User: How does a binder grip a surface where tyrosines lie among charged and polar side chains? It has to cover the rings while making up for the water it strips from their neighbours. My target is a nuclear transport factor 2 family protein from Gammaproteobacteria, and I have an 83-residue minibinder.

Target: MLKQLTTLIFSFLIAISAAHANNDLNTLSPTYDAKARYEMSNNDVKSFVYQWFAAFDQQRESGYFVNRIAQPVNMQYPGTPINSVEAFLAWYQGVTDNIIWNSHDIASMHVQGDQASGWTVSYDVRWQATSKTKEKFDMMVHQELEVIRVGDALKLAKLEATVVE

Starting binder: MLELQVRRYDDDDLRLRIRYDDDDLYVMSYRVKYDDEDNLYYVKARVADDDDRLYTLFAELRYDPDDDRLSPEEAFLIPRDRR

The two are predicted to dock like this:
Amino acid sequence: MLKQLTTLIFSFLIAISAAHANNDLNTLSPTYDAKARYEMSNNDVKSFVYQWFAAFDQQRESGYFVNRIAQPVNMQYPGTPINSVEAFLAWYQGVTDNIIWNSHDIASMHVQGDQASGWTVSYDVRWQATSKTKEKFDMMVHQELEVIRVGDALKLAKLEATVVE
Amino acid sequence: MLELQVRRYDDDDLRLRIRYDDDDLYVMSYRVKYDDEDNLYYVKARVADDDDRLYTLFAELRYDPDDDRLSPEEAFLIPRDRR
């Protein structure tokens, strides 16, 4: 009872605010509980990339990323090749152990391809971070990705990162 | 018209696909809260269109644990920074 009342009050306050602002925007798709006829678009790939970096900035648990990595995967950070889930996990452990916080700001993302052939993605990203030894990073990194559809999911198949001078 | 497609990978790992007036929007980030007593997901997402105009999506999704299926029950798309 009390938990349901608290949840209803929270939902009610959110719904009232949203309904007051944009009544014409509230339409639900009846196809959402079915897997049939889901076609992935370039904007699904943009979402994948943005959420990937948001998860890095939040330092989410490694399972989040493992679910988004193809097998095989070919990732190349400067000086660091990552060609397996095990290599990714070891690398990510190093990130979470040594980086206090970081932030990624994506610029000028370009996506090309389709779900049949896969997608290529390119962008510059500003990486800002502070390490546990108080070293500060603020650099532009250029990244080139290959993203593929595997079943109903998008997976990162290739990543090449280079520091922009 | 707002359309919301959702796939569940885990309690807090959803895939969201959003269309507004036949335009696919992309999801920049989202947060979820799951109420297991009522089997409801509460979602707040930052989304954008192809012109990078920003919106906030609020959604309530009914979870059927027997079928592992999410069904949107309520959704709103609110324009944000129009600068």

Reply: The starting design lays strands and loops against the target's helices and loops, mixing packing with hydrogen bonds and salt bridges. All structures and binding effects here are computed, so experiments might show something different.

User: Does F76M leave the binder's affinity intact?

Reply: Yes, predicted affinity is about the same, and the starting design remains the current lead. On the binder's sixth strand, F76 rests against target A15 and A19, whereas methionine reaches target I14, S17, A18 and L25. A flexible nonpolar chain seems an adequate replacement for the ring, though new contacts elsewhere bring no net benefit.

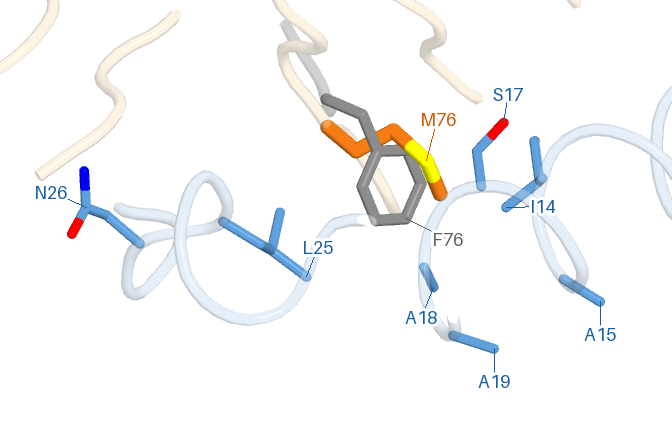
F76M, with the old side chain gray, the new one orange, and target residues including I14, A15, A19 and L25 blue. These views use one predicted model apiece and draw its polar contacts as dashes; the discussion ignores those that don't recur across predictions.

User: Do R15K, Y26H, V27N and F76Y together impair binding?

Reply: Yes, predicted binding is impaired. In the lead, binder R15 hydrogen-bonds to the backbone of target D152, Y26 lies against target N43, K46 and Y50, the V27 backbone bonds to target S47, and F76 covers target alanines. The variant cannot be placed reliably, and no single one of these strand substitutions can be blamed.

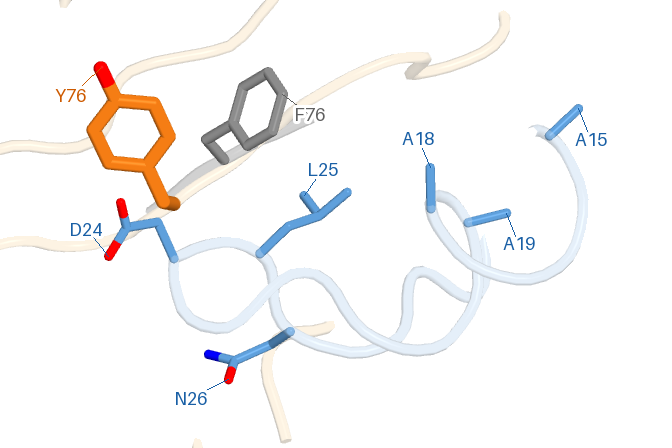
F76Y beside target A15, A18, A19 and L25.

User: Rank L25S against the current lead: which binds more strongly?

Reply: The lead is predicted to bind more strongly. Binder L25, in a loop, only grazes target N43, and the serine variant has no dependable bound structure. So faint a contact does not explain the loss. Leucine may help shape the loop, whose neighbouring residues also meet target N43.

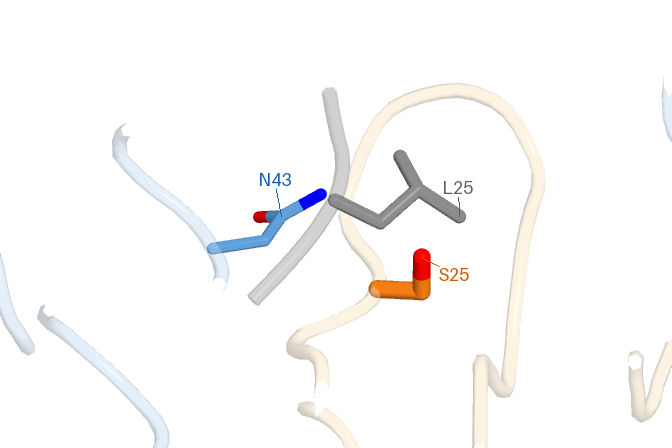
L25S beside target N43.

User: What is your best estimate of whether Y26F strengthens, weakens or preserves binding?

Reply: It strengthens binding greatly, by this estimate, and the variant becomes the current lead. On the third strand, phenylalanine keeps tyrosine's packing against target N43, K46 and Y50 and adds target S47. The backbone of binder V27 also gains a hydrogen bond to target Q51. Only a hydroxyl is removed, which suggests that it is costly to bury here or stops the strand from settling against the helix.

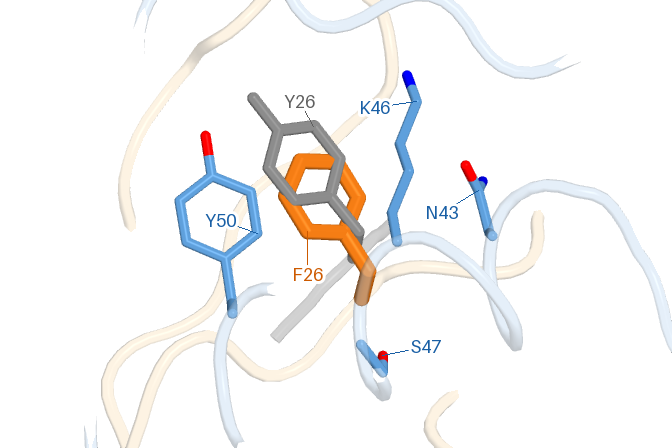
Y26F among target N43, K46, S47 and Y50.

User: If we introduce M28I and K44R, should we expect improvement?

Reply: No, expect a large decline. Binder M28, on the third strand, leans on target Y50, while binder K44 on the fourth has no lasting target contact. Branched isoleucine may fit that ring less well than flexible methionine, but the variant's placement is uncertain and neither substitution is tested alone.

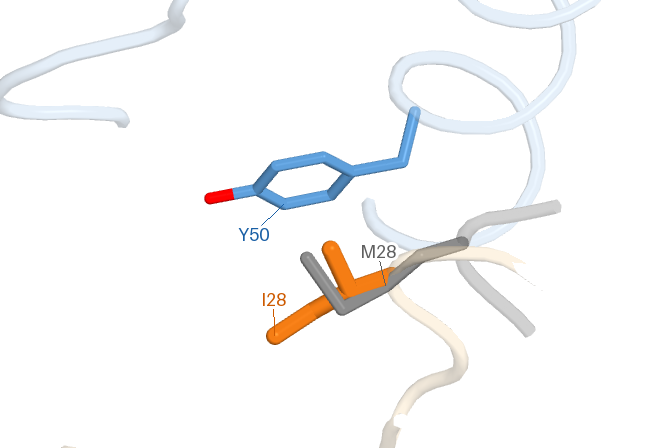
M28I beside target Y50.

User: Do Q5E, Y9L, R15E and E37D leave affinity intact?

Reply: No, predicted affinity actually increases, and all four pass into the current lead. On the first strand, Q5 touches target Y32 and Y38, while E5 keeps only the latter. Position 9 trades a faint contact with target D152 for one with target R68. On the second strand, R15E gives up the hydrogen bond to target D152, and binder loop position 37 has no steady contact either way.

The binder shifts, and its L2 gains a backbone hydrogen bond with target T31. That repositioning may help, since the substituted residues' own contacts do not explain the gain.

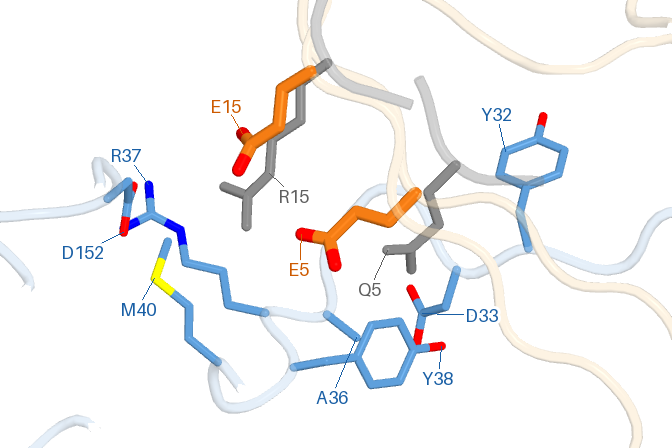
Q5E and R15E near target Y32, R37, Y38, M40 and D152.

User: Does M1A with D35Y impair binding?

Reply: Yes, modelled binding is impaired. The binder's first residue moves from brushing target T31 to brushing S29, and position 35 on the third strand, previously unengaged, meets target L5 and I9. As the binder shifts, its L2 backbone bonds to target S29 in place of T31. The changed pairing might matter, but the extra packing evidently does not ensure a better design.

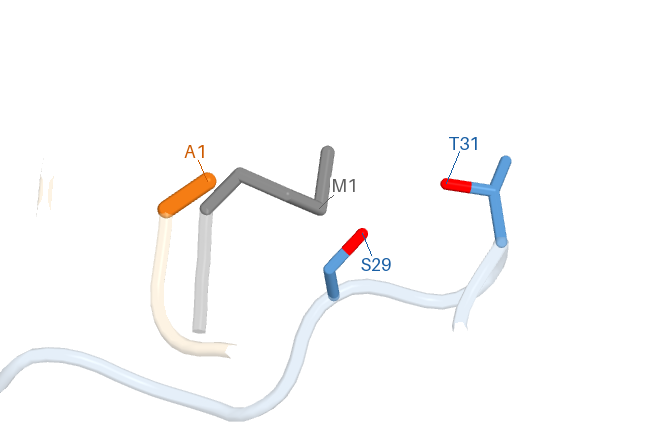
M1A near target S29 and T31.

User: Which binds more strongly, the current lead or a variant with L4R, E15H, D50F and L77F?

Reply: The lead, by a wide predicted margin. Binder D50, in a loop, hydrogen-bonds to target N43 and forms a salt bridge with target K46, and a phenylalanine side chain can do neither. Binder strand residues L4 and E15 make only light contact, and L77 has none that persists. Losing D50 is thus a plausible cause, though the substitutions come together and yield no trustworthy pose.

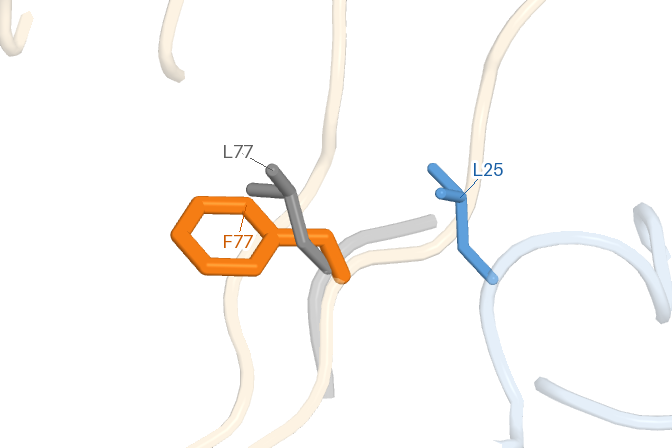
L77F near target L25, with the variant laid onto the earlier design's pose.

User: Would you estimate that R17W, D37Y, Y42N and F58M strengthen, weaken or preserve binding?

Reply: They weaken it greatly, by this estimate. On the second strand, R17 hydrogen-bonds to the backbone of target Y38 and E39 and forms a salt bridge with target D44. Tryptophan merely skims that aspartate. Binder positions 37 and 42 stay unengaged, while M58 picks up target L13. The binder shifts and loses its bonds to target T31, Q51 and K46. Removing the arginine may loosen an anchor, although the other substitutions could contribute.

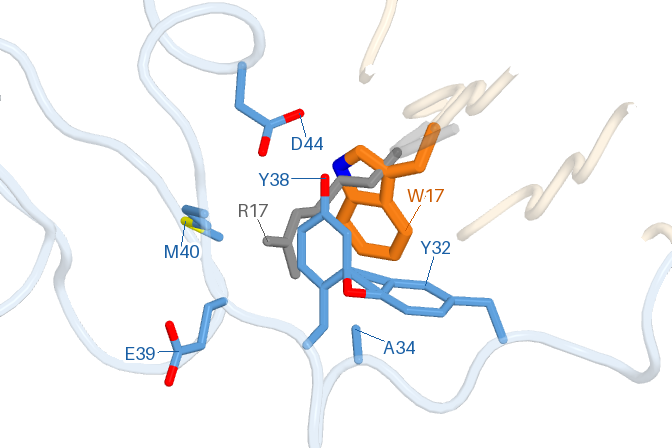
R17W near target Y38, E39, M40 and D44.

User: Should we expect R17F with E74F to improve the binder?

Reply: No, expect a decline. F17 lies against target Y38, M40 and D44 but lacks arginine's hydrogen bonds and charge. Position 74, on the sixth strand, loses a faint contact with target P30. The shifted binder gains a backbone bond from M28 to target Q51, yet neither that nor the ring's packing seems to replace the lost polar contacts.

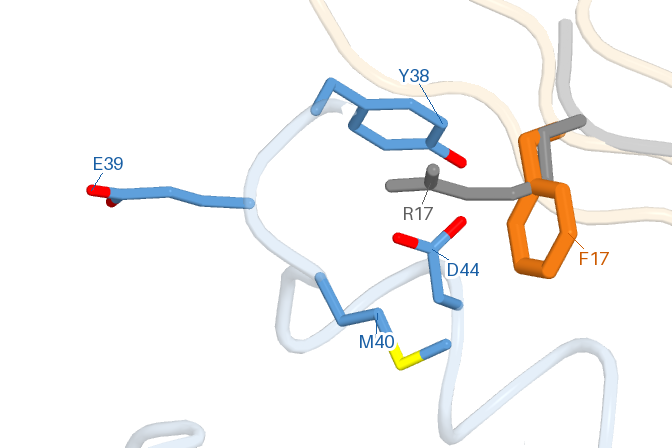
R17F among target Y38, E39, M40 and D44.

User: Does L2I with R17L leave affinity intact?

Reply: No, predicted affinity drops sharply. In the lead, L2 on the first strand touches target L28 and pairs with the backbone of target T31. The variant has no reliable bound arrangement to inspect. Leucine cannot reproduce R17's side-chain bonds, though branching at binder position 2 could also hurt.

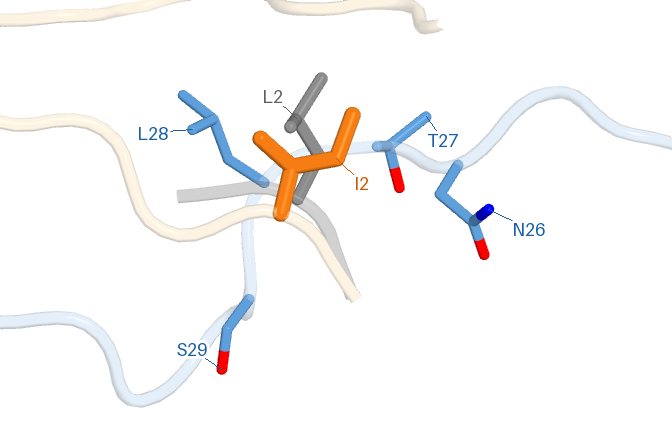
L2I near target N26, T27, L28 and S29.

User: Does R7N with R17H impair binding?

Reply: Yes, predicted binding is severely impaired. Position 7, on the first strand, only grazes target D152 before and after. H17 contacts target Y38 and M40 and hydrogen-bonds to target D44, but the salt bridge and the bonds to the target backbone disappear. The binder shifts, also losing bonds to target T31 and S41. Histidine, shorter and mostly neutral, may lack the reach and charge that suit this spot.

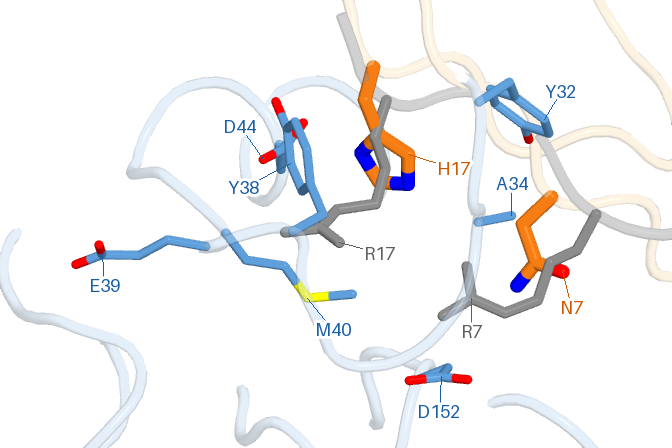
R17H and R7N with target Y38, E39, M40, D44 and D152.

User: Rank D24T with P72V against the current lead: which binds more strongly?

Reply: The variant is predicted to be stronger and becomes the current lead. At loop position 24, threonine loses aspartate's hydrogen bond to target S41, keeps the backbone bond to target N43 and adds packing there. On the sixth strand, P72V exchanges packing against target Y32 for light contact with target P30 and T31.

Elsewhere, binder E5 meets target R37, and salt bridges form from binder E15 to target R37 and from binder R7 to target D152. Removing a negative charge near target D44 may help, but the two substitutions cannot be separated.

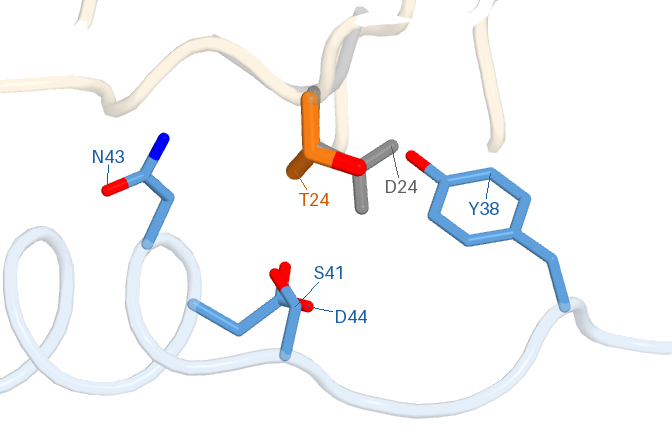
D24T near target Y38, S41, N43 and D44.

User: What is your best estimate for D36W with D50Y: stronger, weaker or preserved binding?

Reply: Much weaker, by this estimate. Binder loop position 36 has no steady target contact in either form. Binder Y50 rests against target N43, giving up aspartate's hydrogen bond there and its salt bridge to target K46. The pose shifts, and binder R17 loses its bond to the backbone of target Y38. As with D50F, a ring seems a poor replacement for the carboxylate.

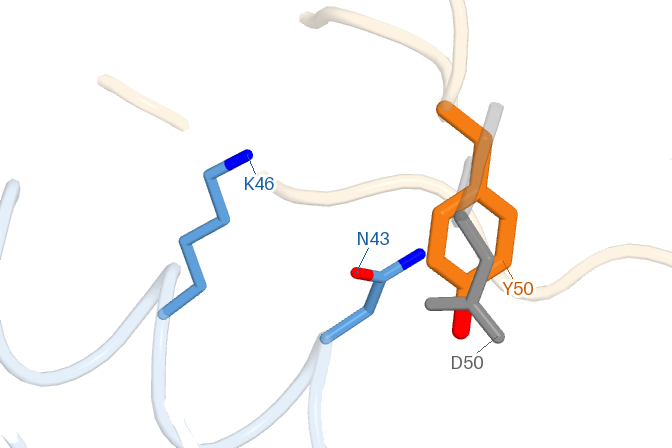
D50Y beside target N43 and K46.

User: If we introduce R19V and S29N, should we expect improvement?

Reply: No, expect a steep decline. R19, on the second strand, lies against target Y38, and the shorter valine loses that contact. Position 29, on the third strand, just brushes target A54 either way. The binder shifts and its L2 leaves target L28. Uncovering the tyrosine may outweigh the benefit of moving binder R7 and R17 away from the similarly charged target R37.

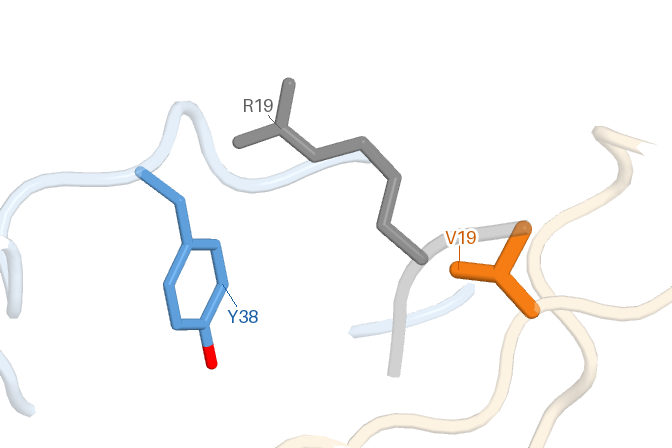
R19V beside target Y38.

User: Which design is best overall, and what does this target want from a binder?

Reply: The best carries Q5E, Y9L, R15E, D24T, Y26F, E37D and P72V. It is predicted to bind far better than the starting design, with a confidently modelled interface.

Final binder: MLELEVRRLDDDDLELRIRYDDDTLFVMSYRVKYDDDDNLYYVKARVADDDDRLYTLFAELRYDPDDDRLSVEEAFLIPRDRR

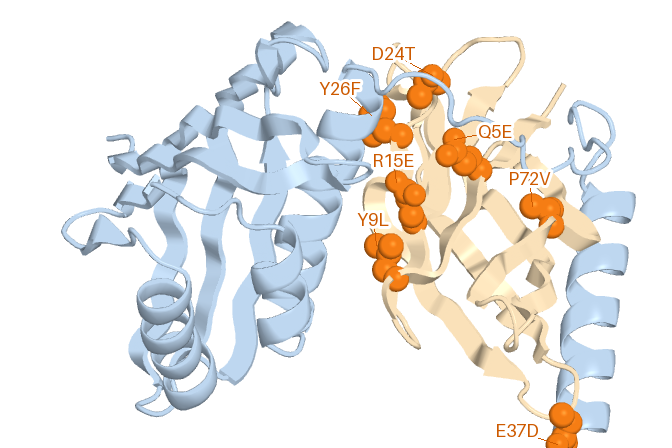
The whole final complex, with the target pale blue, the binder pale orange and side chains that differ from the start as orange spheres.

The predictions favor phenylalanine at binder position 26, against the target helix bearing N43, K46, S47 and Y50. This is the only gain traced to a single substitution. Beside it, the binder's V27 backbone bonds to target S47 and Q51, and M28 covers target Y50. Leucine is preferred to serine at binder position 25 despite its slight contact.

Around that patch, they favor matched charges: binder R17 for target D44 and the nearby backbone, binder D50 for target K46, and binder glutamates at 5 and 15 for target R37. The best design also keeps the long R19 against target Y38, places neutral T24 against target N43, and pairs its R7, D12 and D13 with target D152, R60 and R68. These preferences are less certain, since they rest on grouped substitutions or on modelled contacts alone.

The predictions argue against replacing R17 or D50 with rings, exchanging R17 for leucine, or shortening R19. Added packing appears to help most when the surrounding polar anchors stay in place.